The target was a bacterial YlxR family protein.

Target sequence: MTGKHIPIRTCVGCRRRDAQERLVRIAVDQGRPVVDPMRKRPGRGAYVHADPVCATRAVRGRGLARGLRLGGAIPTDSQHLLLDQLMGEIAIESRRQ

Starting antibody Fv, with heavy (HC) and light (LC) chains each numbered sequentially: VH: QVQLQQSGPGLVKPSQTLSLTCAISGDSVSNELDIWNWIRQSPSRGLEWLGRIYYNSRWRNDYALSVKSRITINPDTSKNQFSLQLNSVTPEDTAVYYCARSNIYVEGVFSIWGQGTLVTVSS VL: DIQMTQSPSSLSASVGDRVTITCRASQTIKFLLAWYQQKPGKAPKLLIYAANVLKSGVPSRFSGSGSGTDFTLTISSLQPEDFATYYCQQYFGSITFGQGTKVEIK

Modelled complex:
């Protein structure tokens, strides 16, 4: 019988550590970052706090690209889509409360 | 890139039906990522969301409670448009009417707007 | 419905001024707030969503802050093209807008 462990991850937006359940996972699909809310996508992931400040810093700064080991900055069109997807997931979570 | 162009009459008599159309360029009315909205603005009520239509497996509508009994929003995929019909209008329906686009991820945020159509309800 | 109350209703300012507009919700809306700019005869233009996420192409002198019930739009150095009416809007529940804040030339 094993107890449940709580993974700790570093937010790529603010660089602070937190329980995985307070973070949203971003994975890579065909070289593009995608939101992975169920944490089921294979490969390297990066984590960002479920909050607009951290999400914006991660996507528009270098944190997410660096954490996913992308070869360069996330293209502007991809940033807009990714931010909208992240904001959608964060909004769903905030409304549950 | 995506643009919304409105059309329809600017004068409607009381008790008649207000009818407006929003033509879409650079996107499809049936794009499952998009939500198509109608919003109006008047001096007495300010900005007021009226309703929306979007495609998710089927066409879906949501209407504001204040107009739900009188409003219809329909798609026209062949013309890449969506429409507003508001029945039984009164002078209180006088406003500038806007169509607007939102996406499914941020449903209530209106990133692209039509040019606006002033509709006056008067005898 | 969630009432959105803006303050002030109007203000006068000079080019170069720092301008602050506030928006209060009648109940918590978390961070689900947008700001729009509207010039006479034009449609509203989205500036900010999610309280502080700047829309692409919006000048960096615009910023948003707040969560819960109290929100602020700040223009760090007012420009001639910024004289307009500003609206807040919540999308936590059924869409509602603030009554607007008119920013005029002093």
């Amino acid at each position: 019988m094993t107890g449940k462990h709580i993974p700790i991850r570093t937010c790529v937006g603010c660089r602070r550590r937190d329980a995985q359940e307070r973070l949203v996972r971003i994975a890579v699909d065909q070289g593009r970052p995608v939101v992975d809310p169920m944490r089921k996508r294979p490969g390297r992931g990066a984590y960002v706090h479920a909050d607009p400040v951290c999400a914006t810093r991660a996507v528009r700064g270098r944190g997410l690209a660096r954490g996913l080991r992308l070869g360069g900055a996330i293209p502007t069109d991809s940033q807009h889509l990714l931010l909208d997807q992240l904001m959608g997931e964060i909004a769903i979570e905030s409304r549950r409360q | 890139q995506v643009q919304l162009q409105q059309s329809g009459p600017g004068l409607v008599k009381p008790s008649q039906t207000l009818s407006l159309t929003c033509a879409i360029s650079g996107d499809s009315v049936s794009n499952e990522l998009d939500i198509w909205n109608w919003i109006r603005q008047s001096p007495s009520r300010g900005l007021e969301w009226l309703g929306r239509i979007y495609y998710n497996s089927r066409w879906r509508n949501d209407y504001a409670l204040s107009v739900k009994s009188r409003i219809t929003i329909n798609p026209d995929t062949s013309k890449n448009q969506f429409s507003l019909q508001l029945n039984s209008v009164t002078p209180e329906d006088t406003a500038v009417y806007y169509c607007a686009r939102s996406n499914i991820y941020v449903e209530g945020v209106f990133s692209i707007w039509g040019q606006g159509t002033l509709v006056t309800v008067s005898s | 419905d969630i009432q959105m109350t803006q303050s002030p209703s109007s203000l006068s300012a000079s080019v170069g001024d720092r301008v602050t507009i506030t928006c209060r919700a009648s109940q918590t809306i978390k961070f689900l707030l947008a700001w729009y700019q509207q010039k006479p005869g034009k449609a509203p233009k989205l500036l900010i969503y999610a309280a502080n996420v700047l829309k692409s192409g919006v000048p960096s002198r615009f910023s948003g802050s707040g969560s819960g019930t109290d929100f602020t739009l700040t223009i760090s150095s007012l420009q001639p093209e910024d004289f307009a009416t500003y609206y807040c809007q919540q999308y936590f529940g059924s869409i509602t807008f603030g009554q607007g804040t008119k920013v005029e030339i002093k």

All structures and binding outcomes here are model predictions, and experiments might show otherwise.

## Round 1

LC F31D, L32H, V53N and L54I ranked far lower than the starting design, which remained the incumbent. LC F31 had rested against target P52 and I90, and LC L32 against A91 and R95. Polar replacements probably suited this largely nonpolar patch poorly, although the variant had no reliable pose in which to check.

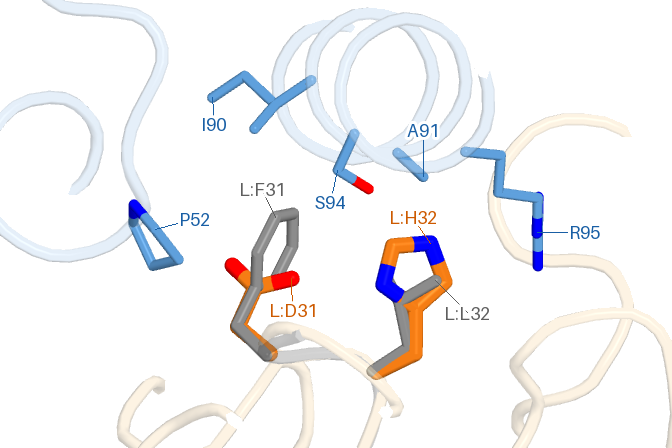
LC F31D and L32H are overlaid on the earlier pose near target P52, I90, A91 and R95, with old side chains gray, new ones orange and target residues blue. Dashes in these pictures mark polar contacts in a single prediction; the text counts only contacts that most of the models share.

## Round 2

With HC Y105F and V106F and LC N52Y and S56D, predicted affinity decreased sharply. Both HC residues had lain against target D84, while LC S56 had hydrogen-bonded to H80. Added aromatic bulk may have crowded the interface, but the new contacts were uncertain.

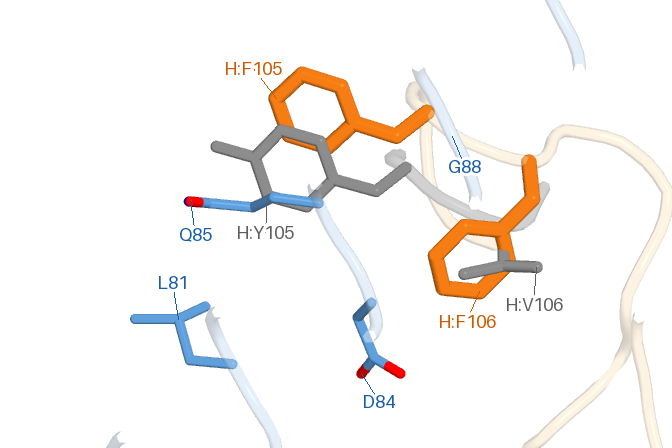
HC Y105F and V106F are shown with target L81, D84, Q85 and G88.

## Round 3

LC L32A, Y49N, S56I and Y91F made a much poorer predicted binder. LC Y49, a framework residue, had hydrogen-bonded to target D84 and touched M87. The shorter asparagine might reach neither, and alanine would offer A91 and R95 less surface. No dependable pose emerged.

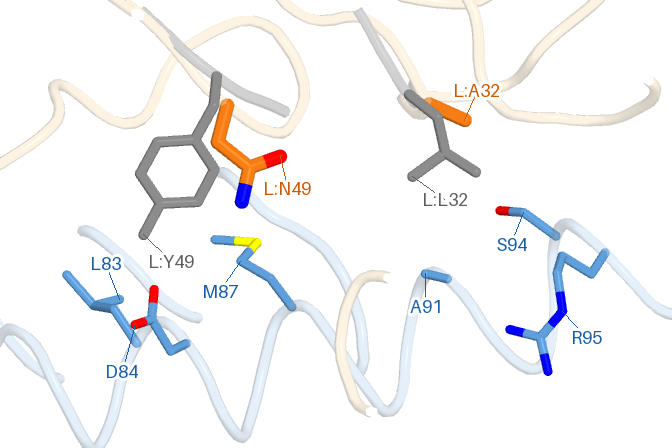
LC Y49N and L32A appear with target D84, M87, A91 and R95.

## Round 4

Predicted binding was far weaker after LC F31R, Y49M, S56K and Y91V. Methionine could not reproduce the tyrosine's hydrogen bond to target D84, and arginine brought charge to the position facing P52 and I90. Either could have contributed, but the complex was too uncertain to tell.

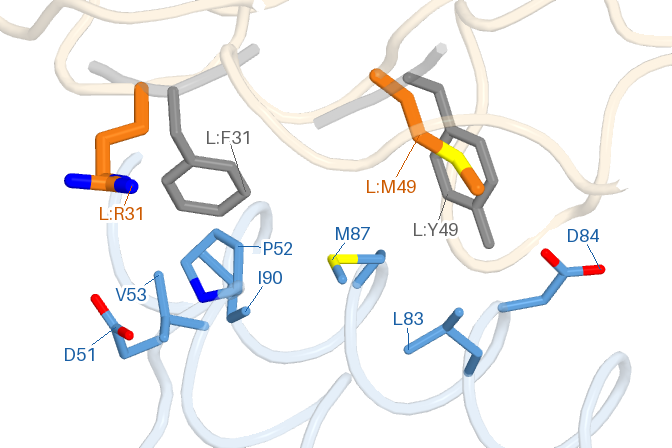
LC F31R and Y49M are drawn with target P52, D84, M87 and I90.

## Round 5

HC Y105H with LC F31L, S56A and F92I ranked far worse. The swaps shrank or removed three rings, which had met target D84 and Q85 (HC 105), P52 and I90 (LC 31), and R95 (LC 92). Lost contact area was a plausible cause, though the variant could not be placed reliably.

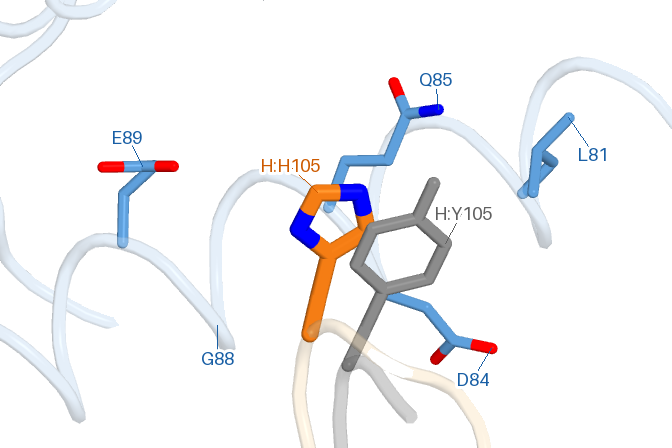
HC Y105H is shown beside target L81, D84 and Q85.

## Round 6

LC K30T, F31Y, L32I and V53I produced a large decrease in predicted affinity. LC residues 30 to 32 had covered target P52, I90, A91, S94 and R95. Although the swaps were mostly conservative, an added hydroxyl or altered branching may have spoiled that fit. The new arrangement remained unresolved.

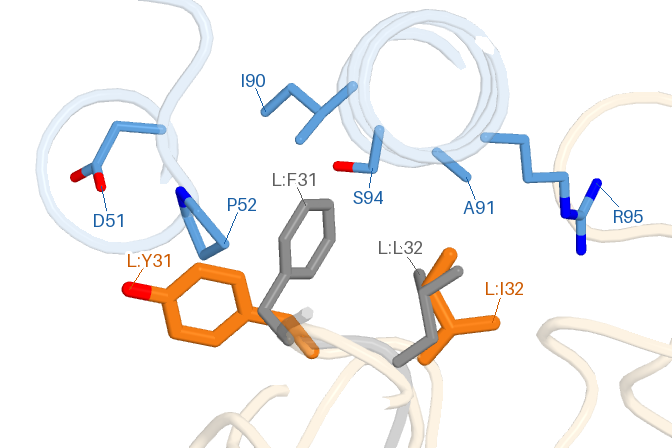
LC F31Y and L32I appear near target P52, I90, A91 and R95.

## Round 7

The variant with LC F31L, L32V, V53A and F92Y ranked much lower. Its pose was unreliable, but three nonpolar side chains had become smaller, including the pair facing target P52, I90, A91 and R95. This suggested that nonpolar character alone was insufficient and that shape also mattered.

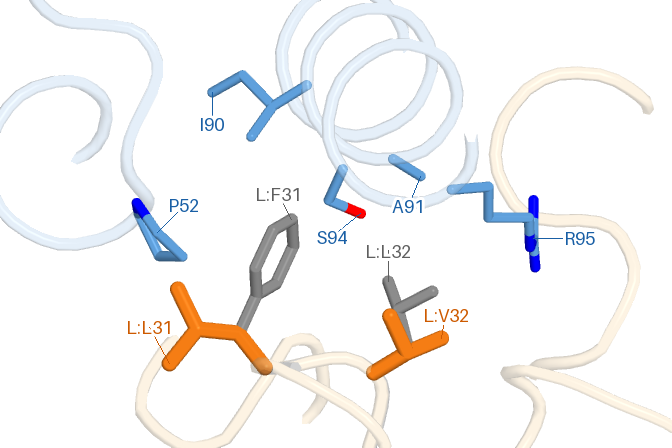
LC F31L and L32V are overlaid on the earlier pose beside target P52, I90, A91 and R95.

## Round 8

HC S111G with LC I29V, N52S and G93S ranked higher, and all four swaps were carried forward in the new incumbent. LC 52 only grazed target P52 and V53, both before and after, and the other three positions made no lasting contact. Direct contacts did not explain the gain, which may have come from how the loops were held.

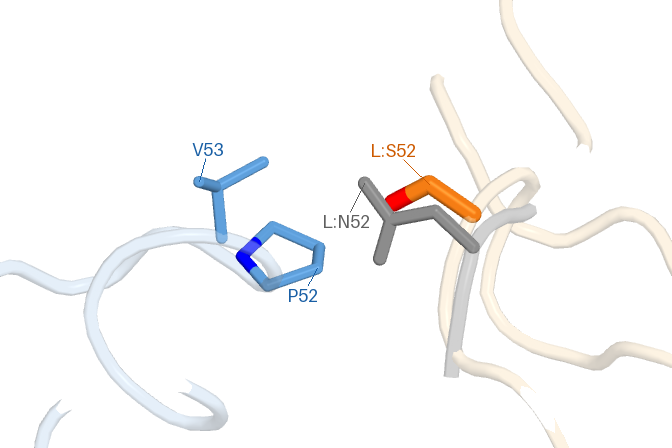
LC N52S is shown with target P52 and V53.

## Round 9

Combining HC Y105R with LC Y49N, V53A and S56H gave much weaker predicted binding. In the incumbent, HC Y105 lay against target L81, D84 and Q85 and hydrogen-bonded to Q85, while LC Y49 bonded to D84. Arginine might have paired with D84, but no trustworthy pose supported this, and losing both tyrosines probably cost more.

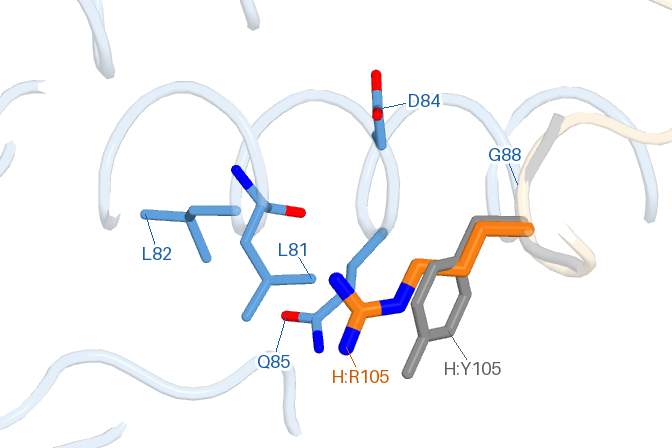
HC Y105R is overlaid on the earlier pose near target L81, D84 and Q85.

## Round 10

LC Y49K, L54N, Y91R and F92L ranked far below the incumbent. LC K49 formed a salt bridge with target D84, but LC 49 and 53 both lost contact with M87. The backbone hydrogen bonds from LC 54 to target R60 and from LC 91 to R95 survived, as expected of bonds that use no binder side chain.

However, LC R91 put a positive charge close to target R95, and LC L92 only brushed that arginine, losing the phenylalanine's close contact and backbone bond. Repulsion and lost packing apparently outweighed the salt bridge.

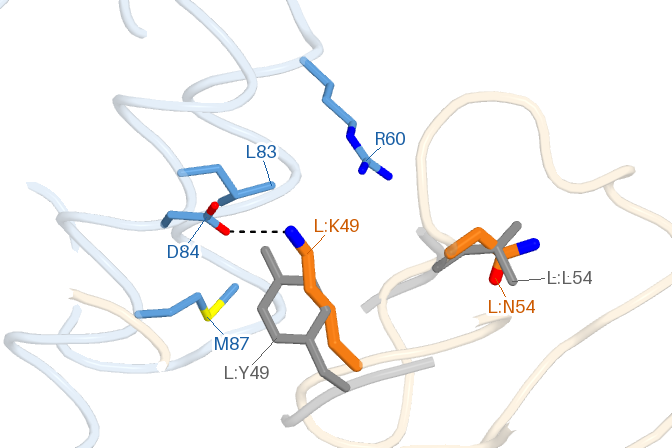
LC Y49K and L54N are drawn with target R60, D84 and M87.

## Round 11

Predicted affinity decreased greatly with HC Y105F and LC L32M, K55Q and F92Y. Phenylalanine at HC 105 lacked the hydroxyl for hydrogen bonding to target Q85, which offered one explanation. LC 32 and 92 had both met R95, and LC 55 had no steady contact. Without a credible pose, their effects were unclear.

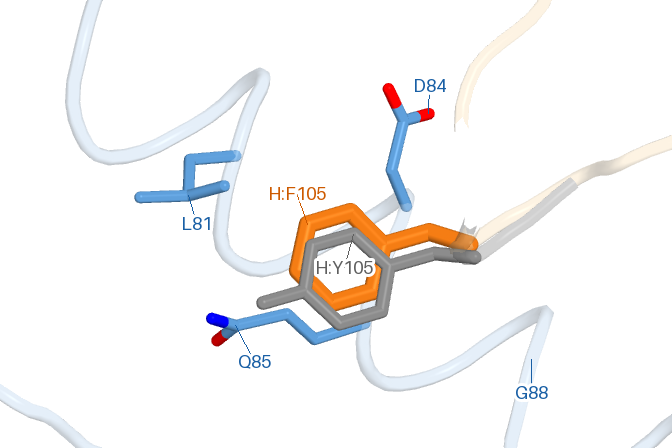
HC Y105F is overlaid on the earlier pose beside target L81, D84 and Q85.

## Round 12

HC N103Y with LC F31Y, S52F and Y91W was a far poorer predicted binder. Every swap added bulk, and the first replaced an asparagine that had hydrogen-bonded to target D84. Crowding there, or where LC F31 met P52, I90 and S94, was possible, but the placement was uncertain.

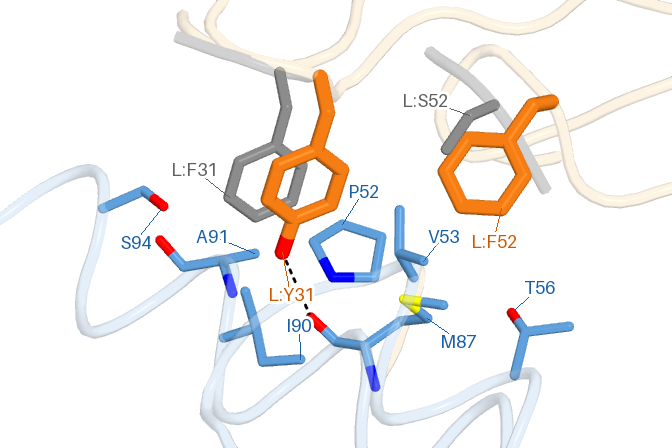
LC F31Y and S52F appear with target P52, V53, I90 and S94.

## Round 13

HC N103G and LC F31E, L32F and F92W ranked much worse. Glycine removed the side chain that had bonded to target D84, and glutamate put charge at the position facing nonpolar P52 and I90. Both changes seemed unfavorable, as did two bulkier residues near R95, though no firm pose confirmed it.

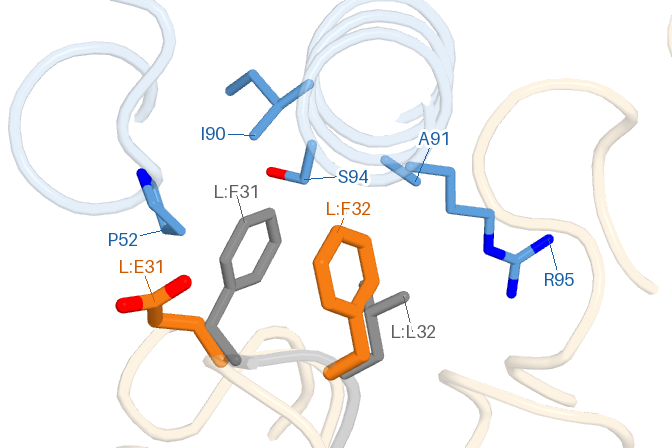
LC L32F and F31E are shown with target P52, I90, A91 and R95.

## Round 14

With LC L32M, A50P, S56P and F92Y, predicted binding was stronger, and all four swaps passed into the new incumbent. LC M32 still met target A91 and R95, LC P50 still met P52 and M87, and LC Y92 kept its packing and backbone bond with R95. LC P56 contacted target R60 as well as H80.

Elsewhere, LC Y49 and V53 gave up M87 and settled against target D84 and T56, respectively, while LC K30 stopped packing against S94. The prolines may have stiffened CDR-L2 in a suitable shape, but no swap was tested alone. L32M and F92Y had also appeared in round 11, so neither guaranteed a gain.

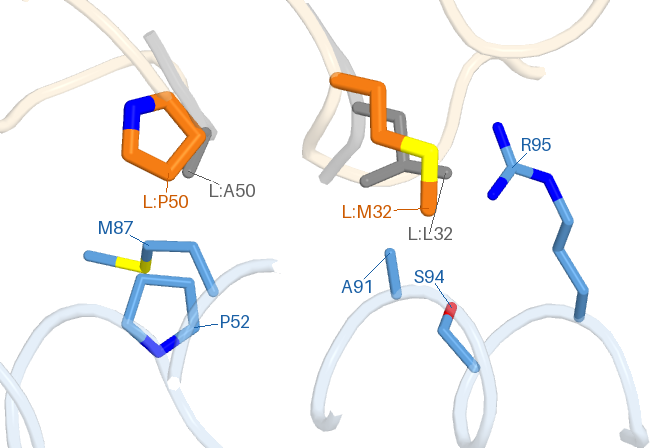
LC L32M and A50P are drawn with target P52, M87, A91 and R95.

## Round 15

HC N103L with LC F31W, P50A and V53R brought a steep decrease in predicted affinity. Leucine could not hydrogen-bond to target D84, and tryptophan may have been too large where LC F31 met P52, I90, A91 and S94. LC V53 had touched target T56, and LC 50 merely reverted. The variant's own contacts could not be established.

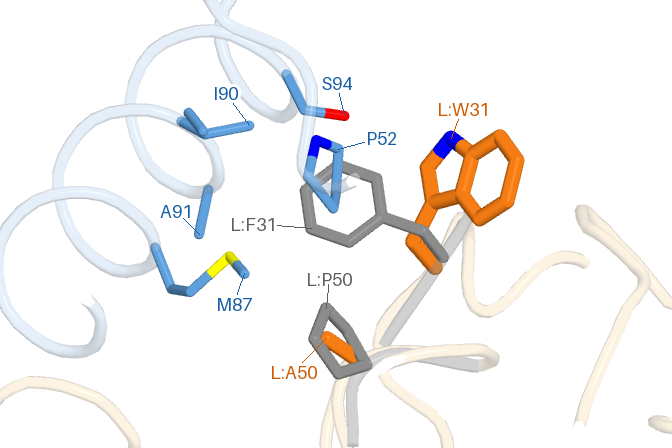
LC F31W and P50A are overlaid on the earlier pose near target P52, M87 and I90.

## Round 16

HC Y105F with LC K30M, F31Y and S52A ranked far lower. The swaps removed the groups suited to two hydrogen bonds, from HC Y105 to target Q85 and from LC K30 to the backbone of S94. These losses may have mattered, but LC 31 changed too, and the pose was again doubtful.

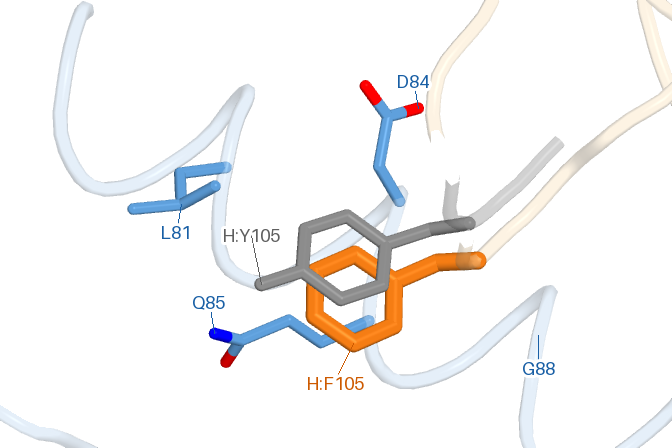
HC Y105F is shown with target L81, D84, Q85 and G88.

## What the predictions favored

The best design was the round 14 incumbent, which ranked far better than the start and had a confidently predicted interface. It carried HC S111G and LC I29V, L32M, A50P, N52S, S56P, F92Y and G93S.

Final sequence: VH: QVQLQQSGPGLVKPSQTLSLTCAISGDSVSNELDIWNWIRQSPSRGLEWLGRIYYNSRWRNDYALSVKSRITINPDTSKNQFSLQLNSVTPEDTAVYYCARSNIYVEGVFGIWGQGTLVTVSS VL: DIQMTQSPSSLSASVGDRVTITCRASQTVKFMLAWYQQKPGKAPKLLIYPASVLKPGVPSRFSGSGSGTDFTLTISSLQPEDFATYYCQQYYSSITFGQGTKVEIK

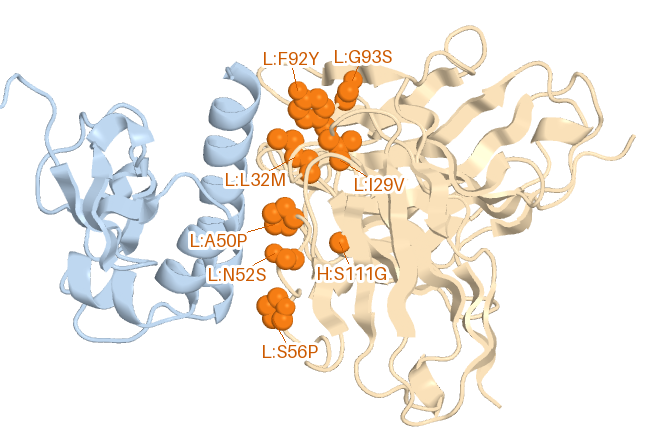
The final complex shows the target in pale blue, the binder in pale orange and side chains that differ from the start as orange spheres.

Along the target helix from H80 to R95, the predictions favored hydrogen-bonding side chains around D84 and Q85, supplied by HC N103, HC Y105 and LC Y49, with HC V106 packed alongside. They favored phenylalanine at LC 31 against target P52 and I90, and leucine or methionine at LC 32 against A91 and R95. Target R95 was best met by phenylalanine or tyrosine at LC 92 and by backbone bonds from LC 91 and 92.

Compact residues suited CDR-L2, with LC P50 against target P52 and M87, LC V53 against T56, and LC P56 against R60 and H80. The backbone of LC L54 bonded to target R60, and LC K30 to the backbone of S94.

The predictions argued against positive charge beside target R95 and against replacing HC N103, HC Y105, LC F31, LC Y49 or LC Y91. Every variant that changed one of these ranked far lower, although swaps always came in groups, so the cost of each remained an inference.